The chemical problem at this site on Pcc1, a transcription factor from Vulcanisaeta, is one of mixed charge. Acidic and basic side chains lie among small hydrophobic patches, so an antibody Fv must cover the nonpolar surface without stranding the charges beside it. All structures and binding effects described here come from computation, not laboratory measurement.

Target sequence: MGDCEFKAVFSLEGVDRELIVKSFKTLEKEMRFGRGFVSVDVSDNGVVITVCAKDLTSLRSLVSGVMKSLYLIFKVEELR

Starting Fv: VH: QVQLVQSGSEVKKPGASVKVSCKASGYTETYSYDSWVRQAPGQGLEWMGWIGPLSGSAKYGNNLQGRVTVTTDTSTATAYMEVRSLTSDDTAVYYCAREYFDDNVRDGEVWGQGTLVTVSS VL: DVVMTQSPLSLPVTLGQPASISCRSSQSLENIGGNLFLNWFQQRPGQSPRRLIYKAFIRDSGVPDRFSGSGSGTTFTLKISRVEAEDVGIYYCMQTLHSPRTFGQGTKVEIK

The two are predicted to dock like this:
Amino acid sequence: MGDCEFKAVFSLEGVDRELIVKSFKTLEKEMRFGRGFVSVDVSDNGVVITVCAKDLTSLRSLVSGVMKSLYLIFKVEELR
Amino acid sequence: QVQLVQSGSEVKKPGASVKVSCKASGYTETYSYDSWVRQAPGQGLEWMGWIGPLSGSAKYGNNLQGRVTVTTDTSTATAYMEVRSLTSDDTAVYYCAREYFDDNVRDGEVWGQGTLVTVSS
Amino acid sequence: DVVMTQSPLSLPVTLGQPASISCRSSQSLENIGGNLFLNWFQQRPGQSPRRLIYKAFIRDSGVPDRFSGSGSGTTFTLKISRVEAEDVGIYYCMQTLHSPRTFGQGTKVEIK
Repeated sequence: MGDCEFKAVFSLEGVDRELIVKSFKTLEKEMRFGRGFVSVDVSDNGVVITVCAKDLTSLRSLVSGVMKSLYLIFKVEELR
Repeated sequence: QVQLVQSGSEVKKPGASVKVSCKASGYTETYSYDSWVRQAPGQGLEWMGWIGPLSGSAKYGNNLQGRVTVTTDTSTATAYMEVRSLTSDDTAVYYCAREYFDDNVRDGEVWGQGTLVTVSS
Repeated sequence: DVVMTQSPLSLPVTLGQPASISCRSSQSLENIGGNLFLNWFQQRPGQSPRRLIYKAFIRDSGVPDRFSGSGSGTTFTLKISRVEAEDVGIYYCMQTLHSPRTFGQGTKVEIK
């Protein structure tokens, strides 16, 4: 995106796309307000998560939130 | 709920291009993933490629790379698939399919009715 | 590309009897979470394909419970507990773990 000042991209392959999209959609609402945005896109065998932020502080916060969310999702999947 | 309606059949000469449209109707405010599959007469299904609606990223089957382009127009809820440099081996029914994930509607997969493309000299 | 091999390619069946279709992949279809990324499709004569089963075991909405899937690793089976006339068509497996997605050759089911 030409107007995304700071960007991070997470590519997840060979994952349960439905689990990630549904879990992350709930968390996505909480991560939007006051910080920039996080978007989720589905690929043929995975998920792509894009973080766009106006400054590095916001980028760090959103990236950290995404990492924490992904960690929890995968920990739950492993304990199944 | 979601329906996919494809453009009509086409007859093309070798070396030409074809662009098939796939319009979604019904409830469409979900995460979705569009893919294209073709089926030569009397043959099986061949997965051709997909496009991510938000990123615009596309991937194609290995033997199709370079000749196939998949695009979307979200304002009209329409996906497009173009095949260039057609040969008789490209004669097939071309299907679009949508996989969708929705909080308000069940997850699902829906197929278009198919578009016959005939390539003959 | 992952090769998907179906057997048999032609399956004549008797109404009311069970039927079974096999699908084998050249690579494991199990991810780190233990899910199996194998789908089954039905294509009735003159119609578009329809997904029957995803993640090897889960029936799609509106799919009769006479259809069931099983499998592990690289070997998968679609079963029809009692074949009905409407089950005539071609059945395909497709793997969704590895990019690009790939289909099996298809199994034509027809009434004897």

Numbering is sequential along each chain. Binder residues carry VH or VL, and unprefixed residues belong to the target. Each round is compared with the baseline, the best design so far.

## Round 1

In the VH K59Y/VL T96R variant, predicted recognition of the target is poorer. Both original residues lie at the fringe of the loop around D44. Larger side chains may crowd it, but the variant has no dependable pose to confirm this.

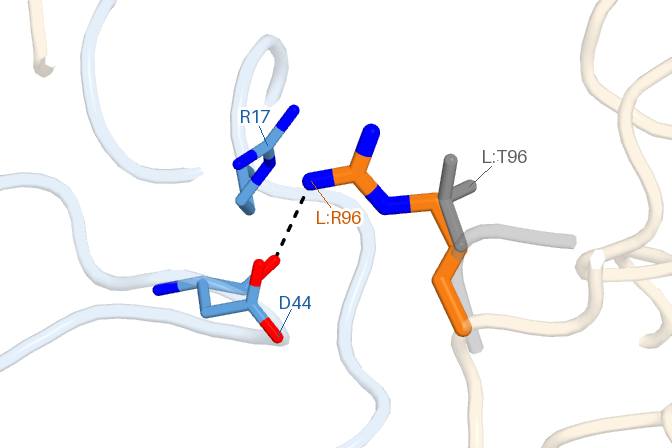
VL T96R near R17 and D44, with the old side chain gray, the new one orange and target residues blue. These views use one predicted model apiece and draw its polar contacts as dashes; some don't hold up in repeat predictions, and the text doesn't count them.

## Round 2

Following VL R101H, the binder is predicted to bind more weakly. The arginine rests against D44 and hydrogen-bonds to its backbone, despite the like charge of R17 nearby. Histidine, whose placement is uncertain, probably lacks the reach to do the same.

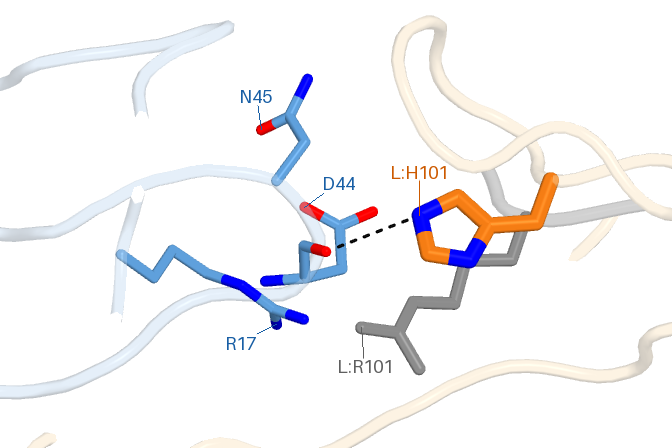
VL R101H beside R17, D44 and N45.

## Round 3

Computationally, the binder carrying VH G52H/VL S99K binds less favorably than the baseline. The glycine grazes V42, and the serine hydrogen-bonds to D44. Lysine could in principle pair with D44, but no reliable complex emerges, and either change may be too bulky.

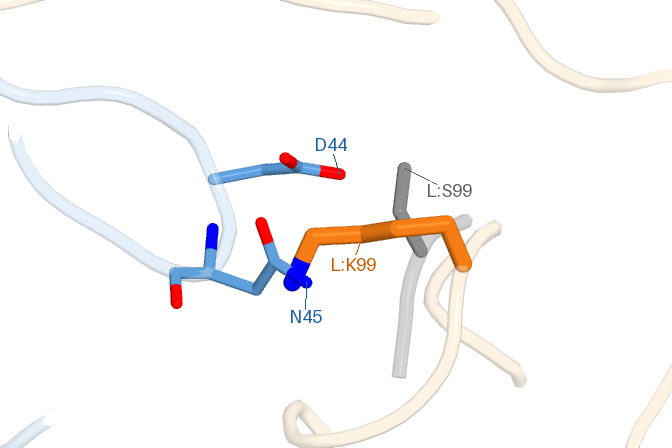
VL S99K near D44 and N45, overlaid on the earlier pose.

## Round 4

Per the model, binding moves downward after VH E99G/VL F37L. The first change deletes a salt bridge to R17, and the second removes an aromatic ring lying against V15 and D16. With the pose unresolved, either loss could be responsible.

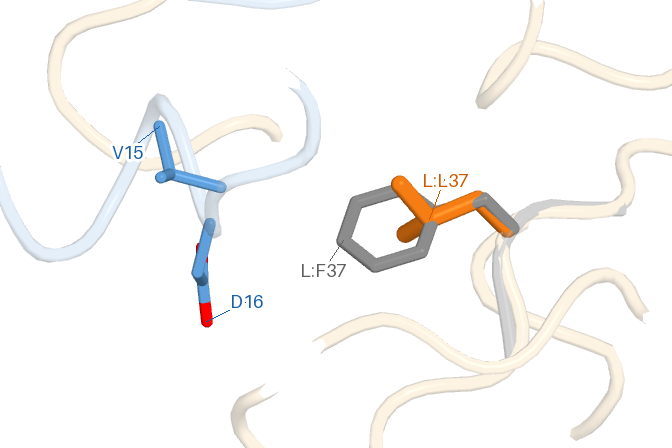
VL F37L near V15 and D16, superimposed on the earlier pose.

## Round 5

Once VH G52N/VL N31Y is made, the binder is expected to grip more loosely. VL N31 hydrogen-bonds to the G14 backbone, and VH G52 sits close to V42. Both replacements add volume, which may be the difficulty, although their contacts cannot be established.

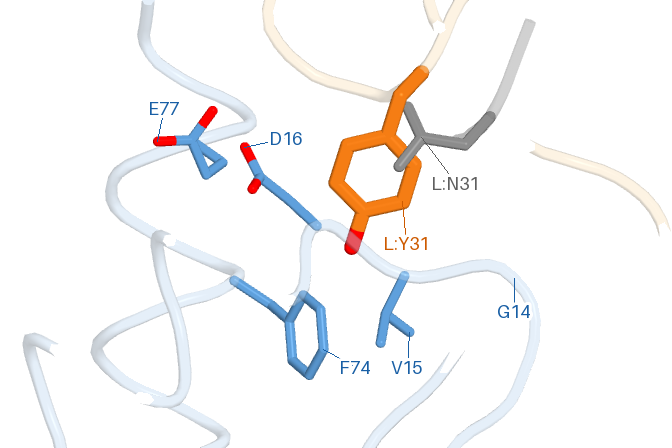
VL N31Y among G14, V15, D16, F74 and E77.

## Round 6

With VH L54V/VL N31A, the binder is predicted to perform like the baseline, which is retained. Valine shortens the side chain resting on D41, and alanine cannot keep the hydrogen bond to G14. Neither original contact therefore seems essential, though the variant's pose is doubtful.

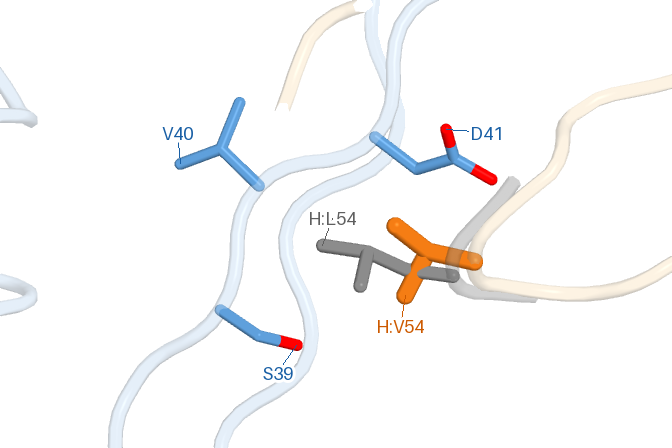
VH L54V beside S39, V40 and D41.

## Round 7

In the VH E99F variant, modelled recognition is poorer. Phenylalanine cannot reproduce the salt bridge to R17. No trustworthy geometry is available, but this lone change, taken with round 4, suggests that the carboxylate matters.

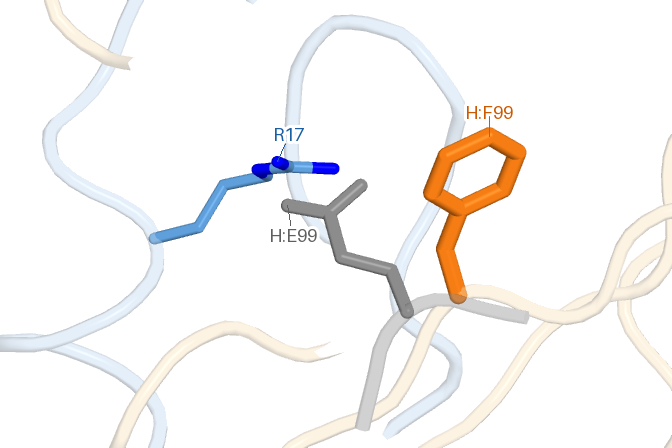
VH E99F beside R17.

## Round 8

Following VL K55R/S99I, computed binding is weaker. VL K55 forms salt bridges with D16 and E18, and arginine keeps that charge in a different shape. Isoleucine removes the hydroxyl serving D44. The complex is too uncertain to separate these effects.

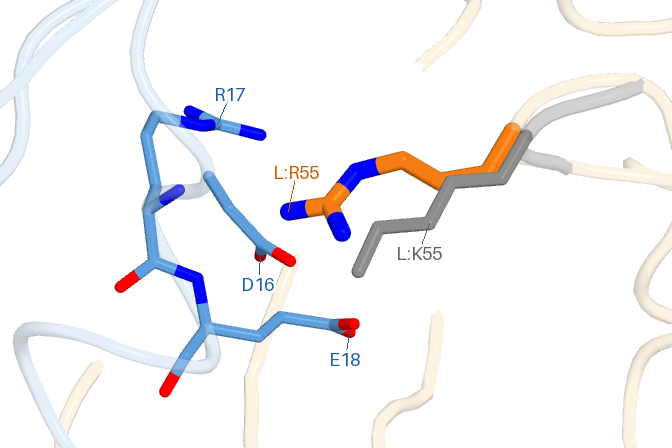
VL K55R near D16, R17 and E18, overlaid on the earlier pose.

## Round 9

Computationally, the binder carrying VH F101I binds comparably to the baseline, and the change is not kept. Isoleucine still touches E18 but exchanges V42 for V21. VH Y31 picks up V42 and VH V105 reaches E18, while packing on K25 and D44 is partly lost. These shifts appear to cancel.

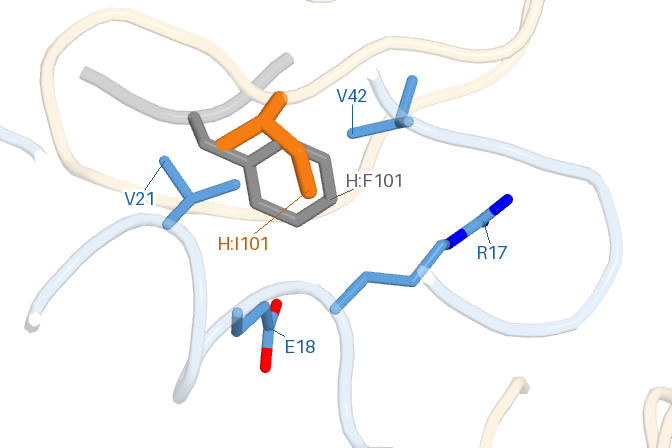
VH F101I among R17, E18, V21 and V42.

## Round 10

Per the model, binding falls after VL S99N. Asparagine can donate a hydrogen bond, yet it does not substitute for serine at D44. The new arrangement is unresolved, but every replacement tried here is larger, suggesting a need for a compact donor.

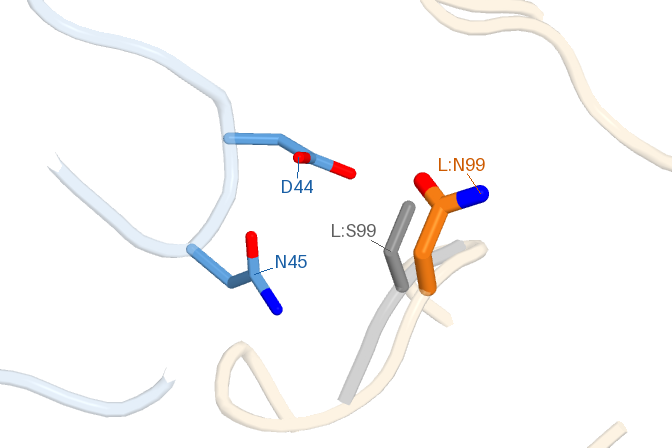
VL S99N near D44 and N45, superimposed on the earlier pose.

## Round 11

Once VH S32Y/W50Y is made, the predicted grip tightens, and both changes enter the baseline. VH Y32 brushes V42, where serine made no lasting contact. VH Y50 covers S43 and D44 as tryptophan did, with a smaller, more polar ring that may suit them better. VH T30 gains K25 and VH W47 leaves D44. Neither change can be credited alone.

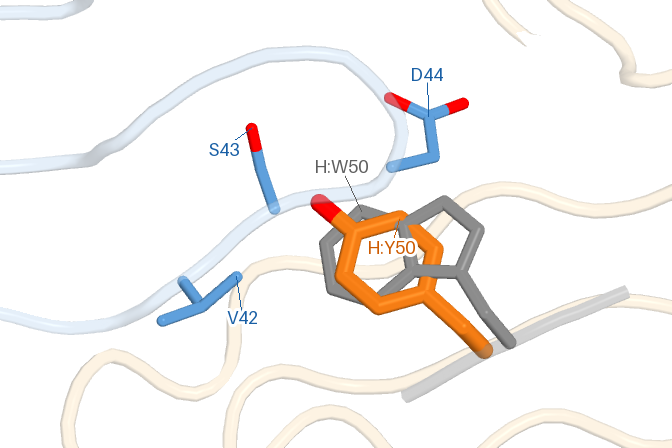
VH W50Y beside V42, S43 and D44.

## Round 12

With VH S57V, predicted performance matches the baseline, and serine stays. Its marginal contact with V48 disappears, while VH P53 meets D41 and VH T30 leaves K25. The position appears peripheral.

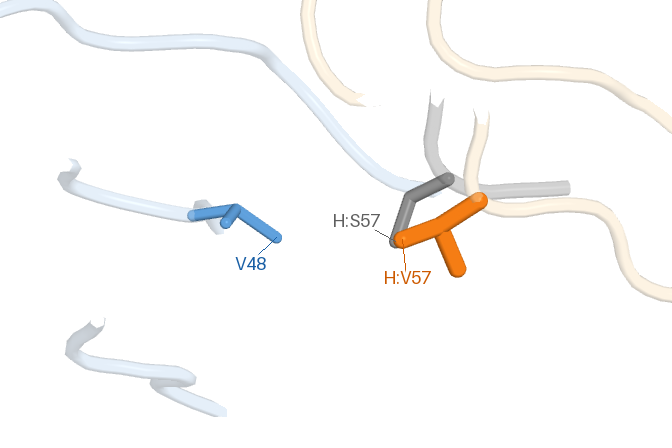
VH S57V near V48.

## Round 13

In the VH Y33K/VL T96S variant, recognition is computed to be poorer. The tyrosine spans V42, S43 and D44, whereas the threonine only skirts that loop. Loss of the ring is the likelier cause, but the changes are paired and the pose is unreliable.

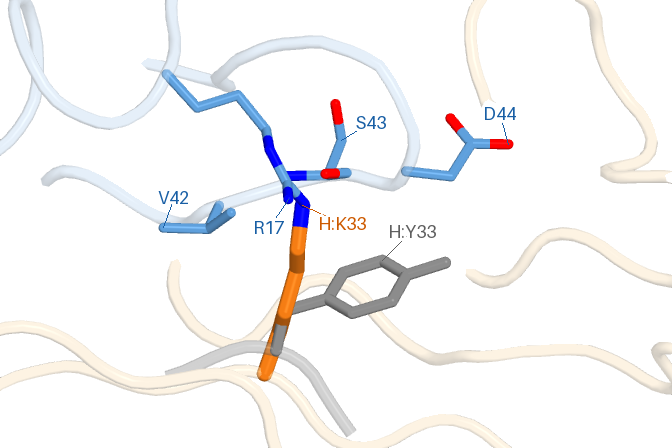
VH Y33K near R17, V42, S43 and D44, overlaid on the earlier pose.

## Round 14

Following VH Y31W/S55T, the binder is predicted to bind far more weakly. VH Y31 lies against V21, K25 and V40 and hydrogen-bonds to E28, while VH S55 bonds to D41 through backbone and side chain. The larger indole or the added methyl could disturb these fits, but no credible pose shows which.

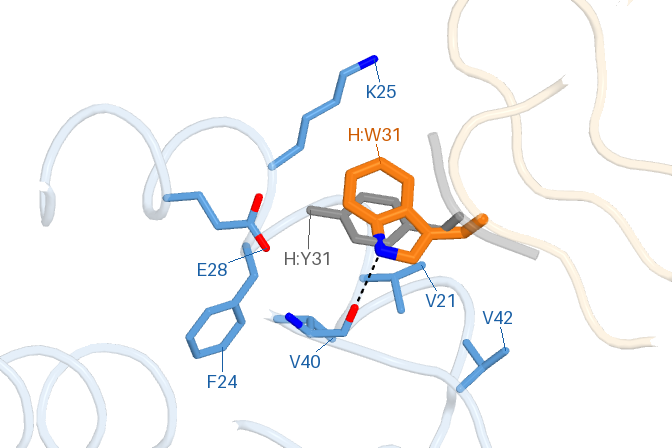
VH Y31W among V21, F24, K25, E28 and V40.

## Round 15

Computationally, the binder carrying VH Y31D/G52N binds far less favorably. Aspartate gives up aromatic packing and would place an acid near E28, while asparagine may crowd D41 and V42. The geometry is undetermined, but replacement of VH Y31 is common to this large drop and the preceding one.

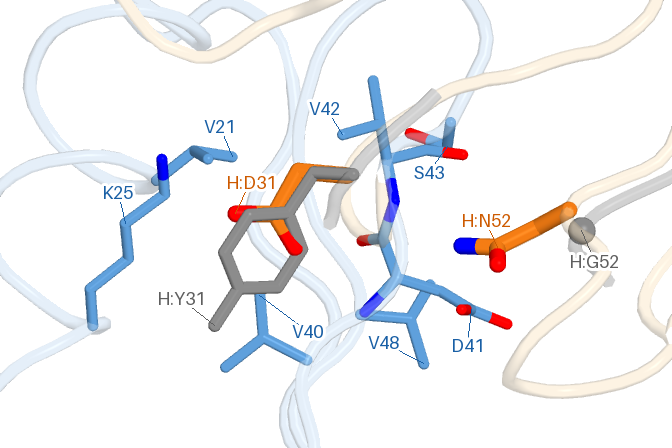
VH Y31D/G52N near V21, K25, V40, D41 and V42, superimposed on the earlier pose.

## Round 16

Per the model, binding moves upward after VH L54K, which joins the baseline. Lysine preserves leucine's packing and backbone hydrogen bond at D41, adding a salt bridge to E28 and a hydrogen bond to the V40 backbone. Its long, charged side chain plausibly reaches partners that leucine and valine cannot serve. Elsewhere, VH K59 pairs with E13, VH W47 returns to D44, and VH T30 is off K25.

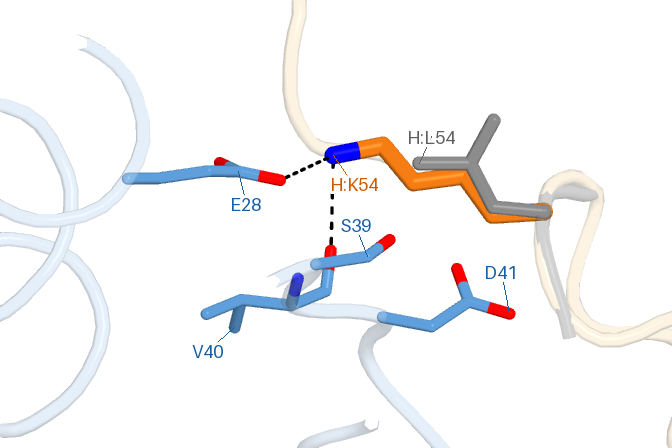
VH L54K beside E28, S39, V40 and D41.

## Round 17

Once VH D107E/VL G33R is made, the binder is expected to grip more tightly, and both changes are kept. The longer glutamate forms a salt bridge with R17 and gains packing and a backbone hydrogen bond at E18, although the like charges remain close. Glycine only approached E77 and R80, whereas arginine pairs with E77 and lies against F74. VL F37 also gains G14, and VH W47 again leaves D44. Either new ion pair may contribute.

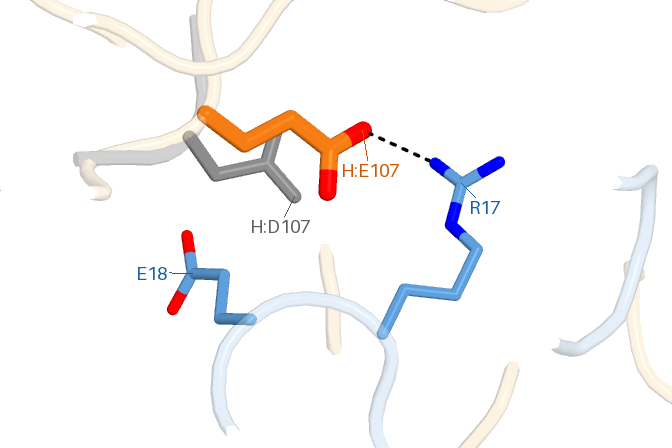
VH D107E beside R17 and E18.

## Round 18

With VH Y50W/VL N35Y, the binder is predicted to underperform the baseline. Tryptophan covers S43 and D44 as before, and VL Y35 turns a glancing contact into packing on D16 and E77, with a hydrogen bond to E77. However, salt bridges from VH K59 to D44 and from VH D103 to K25 are lost, perhaps outweighing that gain.

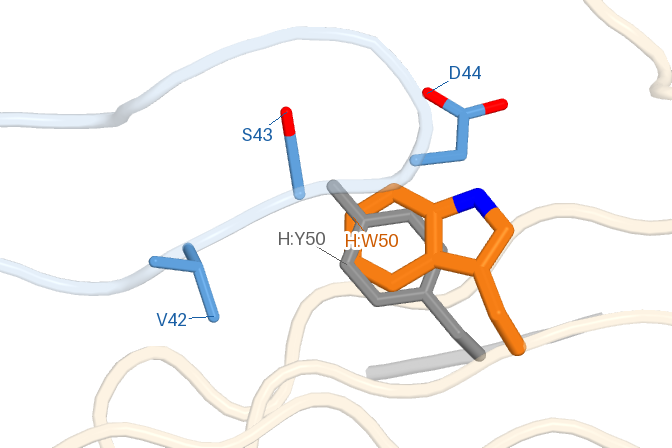
VH Y50W beside V42, S43 and D44.

## Final design and site preferences

The best design is that of round 17, carrying VH S32Y/W50Y/L54K/D107E and VL G33R. Its predicted binding is far better than that of the starting Fv, and the modelled interface is moderately confident.

Final Fv: VH: QVQLVQSGSEVKKPGASVKVSCKASGYTETYYYDSWVRQAPGQGLEWMGYIGPKSGSAKYGNNLQGRVTVTTDTSTATAYMEVRSLTSDDTAVYYCAREYFDDNVREGEVWGQGTLVTVSS VL: DVVMTQSPLSLPVTLGQPASISCRSSQSLENIRGNLFLNWFQQRPGQSPRRLIYKAFIRDSGVPDRFSGSGSGTTFTLKISRVEAEDVGIYYCMQTLHSPRTFGQGTKVEIK

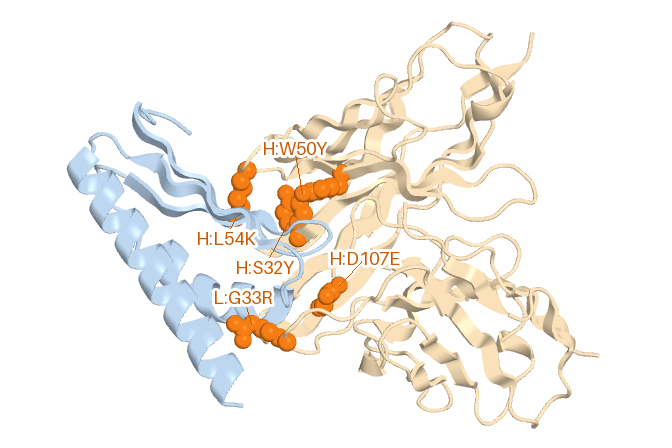
The final complex, with the target pale blue, the binder pale orange and side chains differing from the start as orange spheres.

The predictions favor tyrosines at VH 31, over V21, K25 and V40, and at VH 33 and 50, along V42 to D44. VH 101 accepts either hydrophobic residue examined. Around this core, they favor charges long enough to reach their partners: VH K54 for E28, VL R33 for E77, VL K55 for D16 and E18, and VH E99 and E107 for R17. Small hydroxyls suit D41 at VH S55 and D44 at VL S99, with VL R101 holding the D44 backbone.

Changes to avoid include replacing VH Y31, removing the VH E99 carboxylate, shortening VL R101, and enlarging VL S99 or VH G52. The evidence for VH Y31 and G52 comes only from paired changes. Extra packing appears to be a poor trade when it costs existing salt bridges.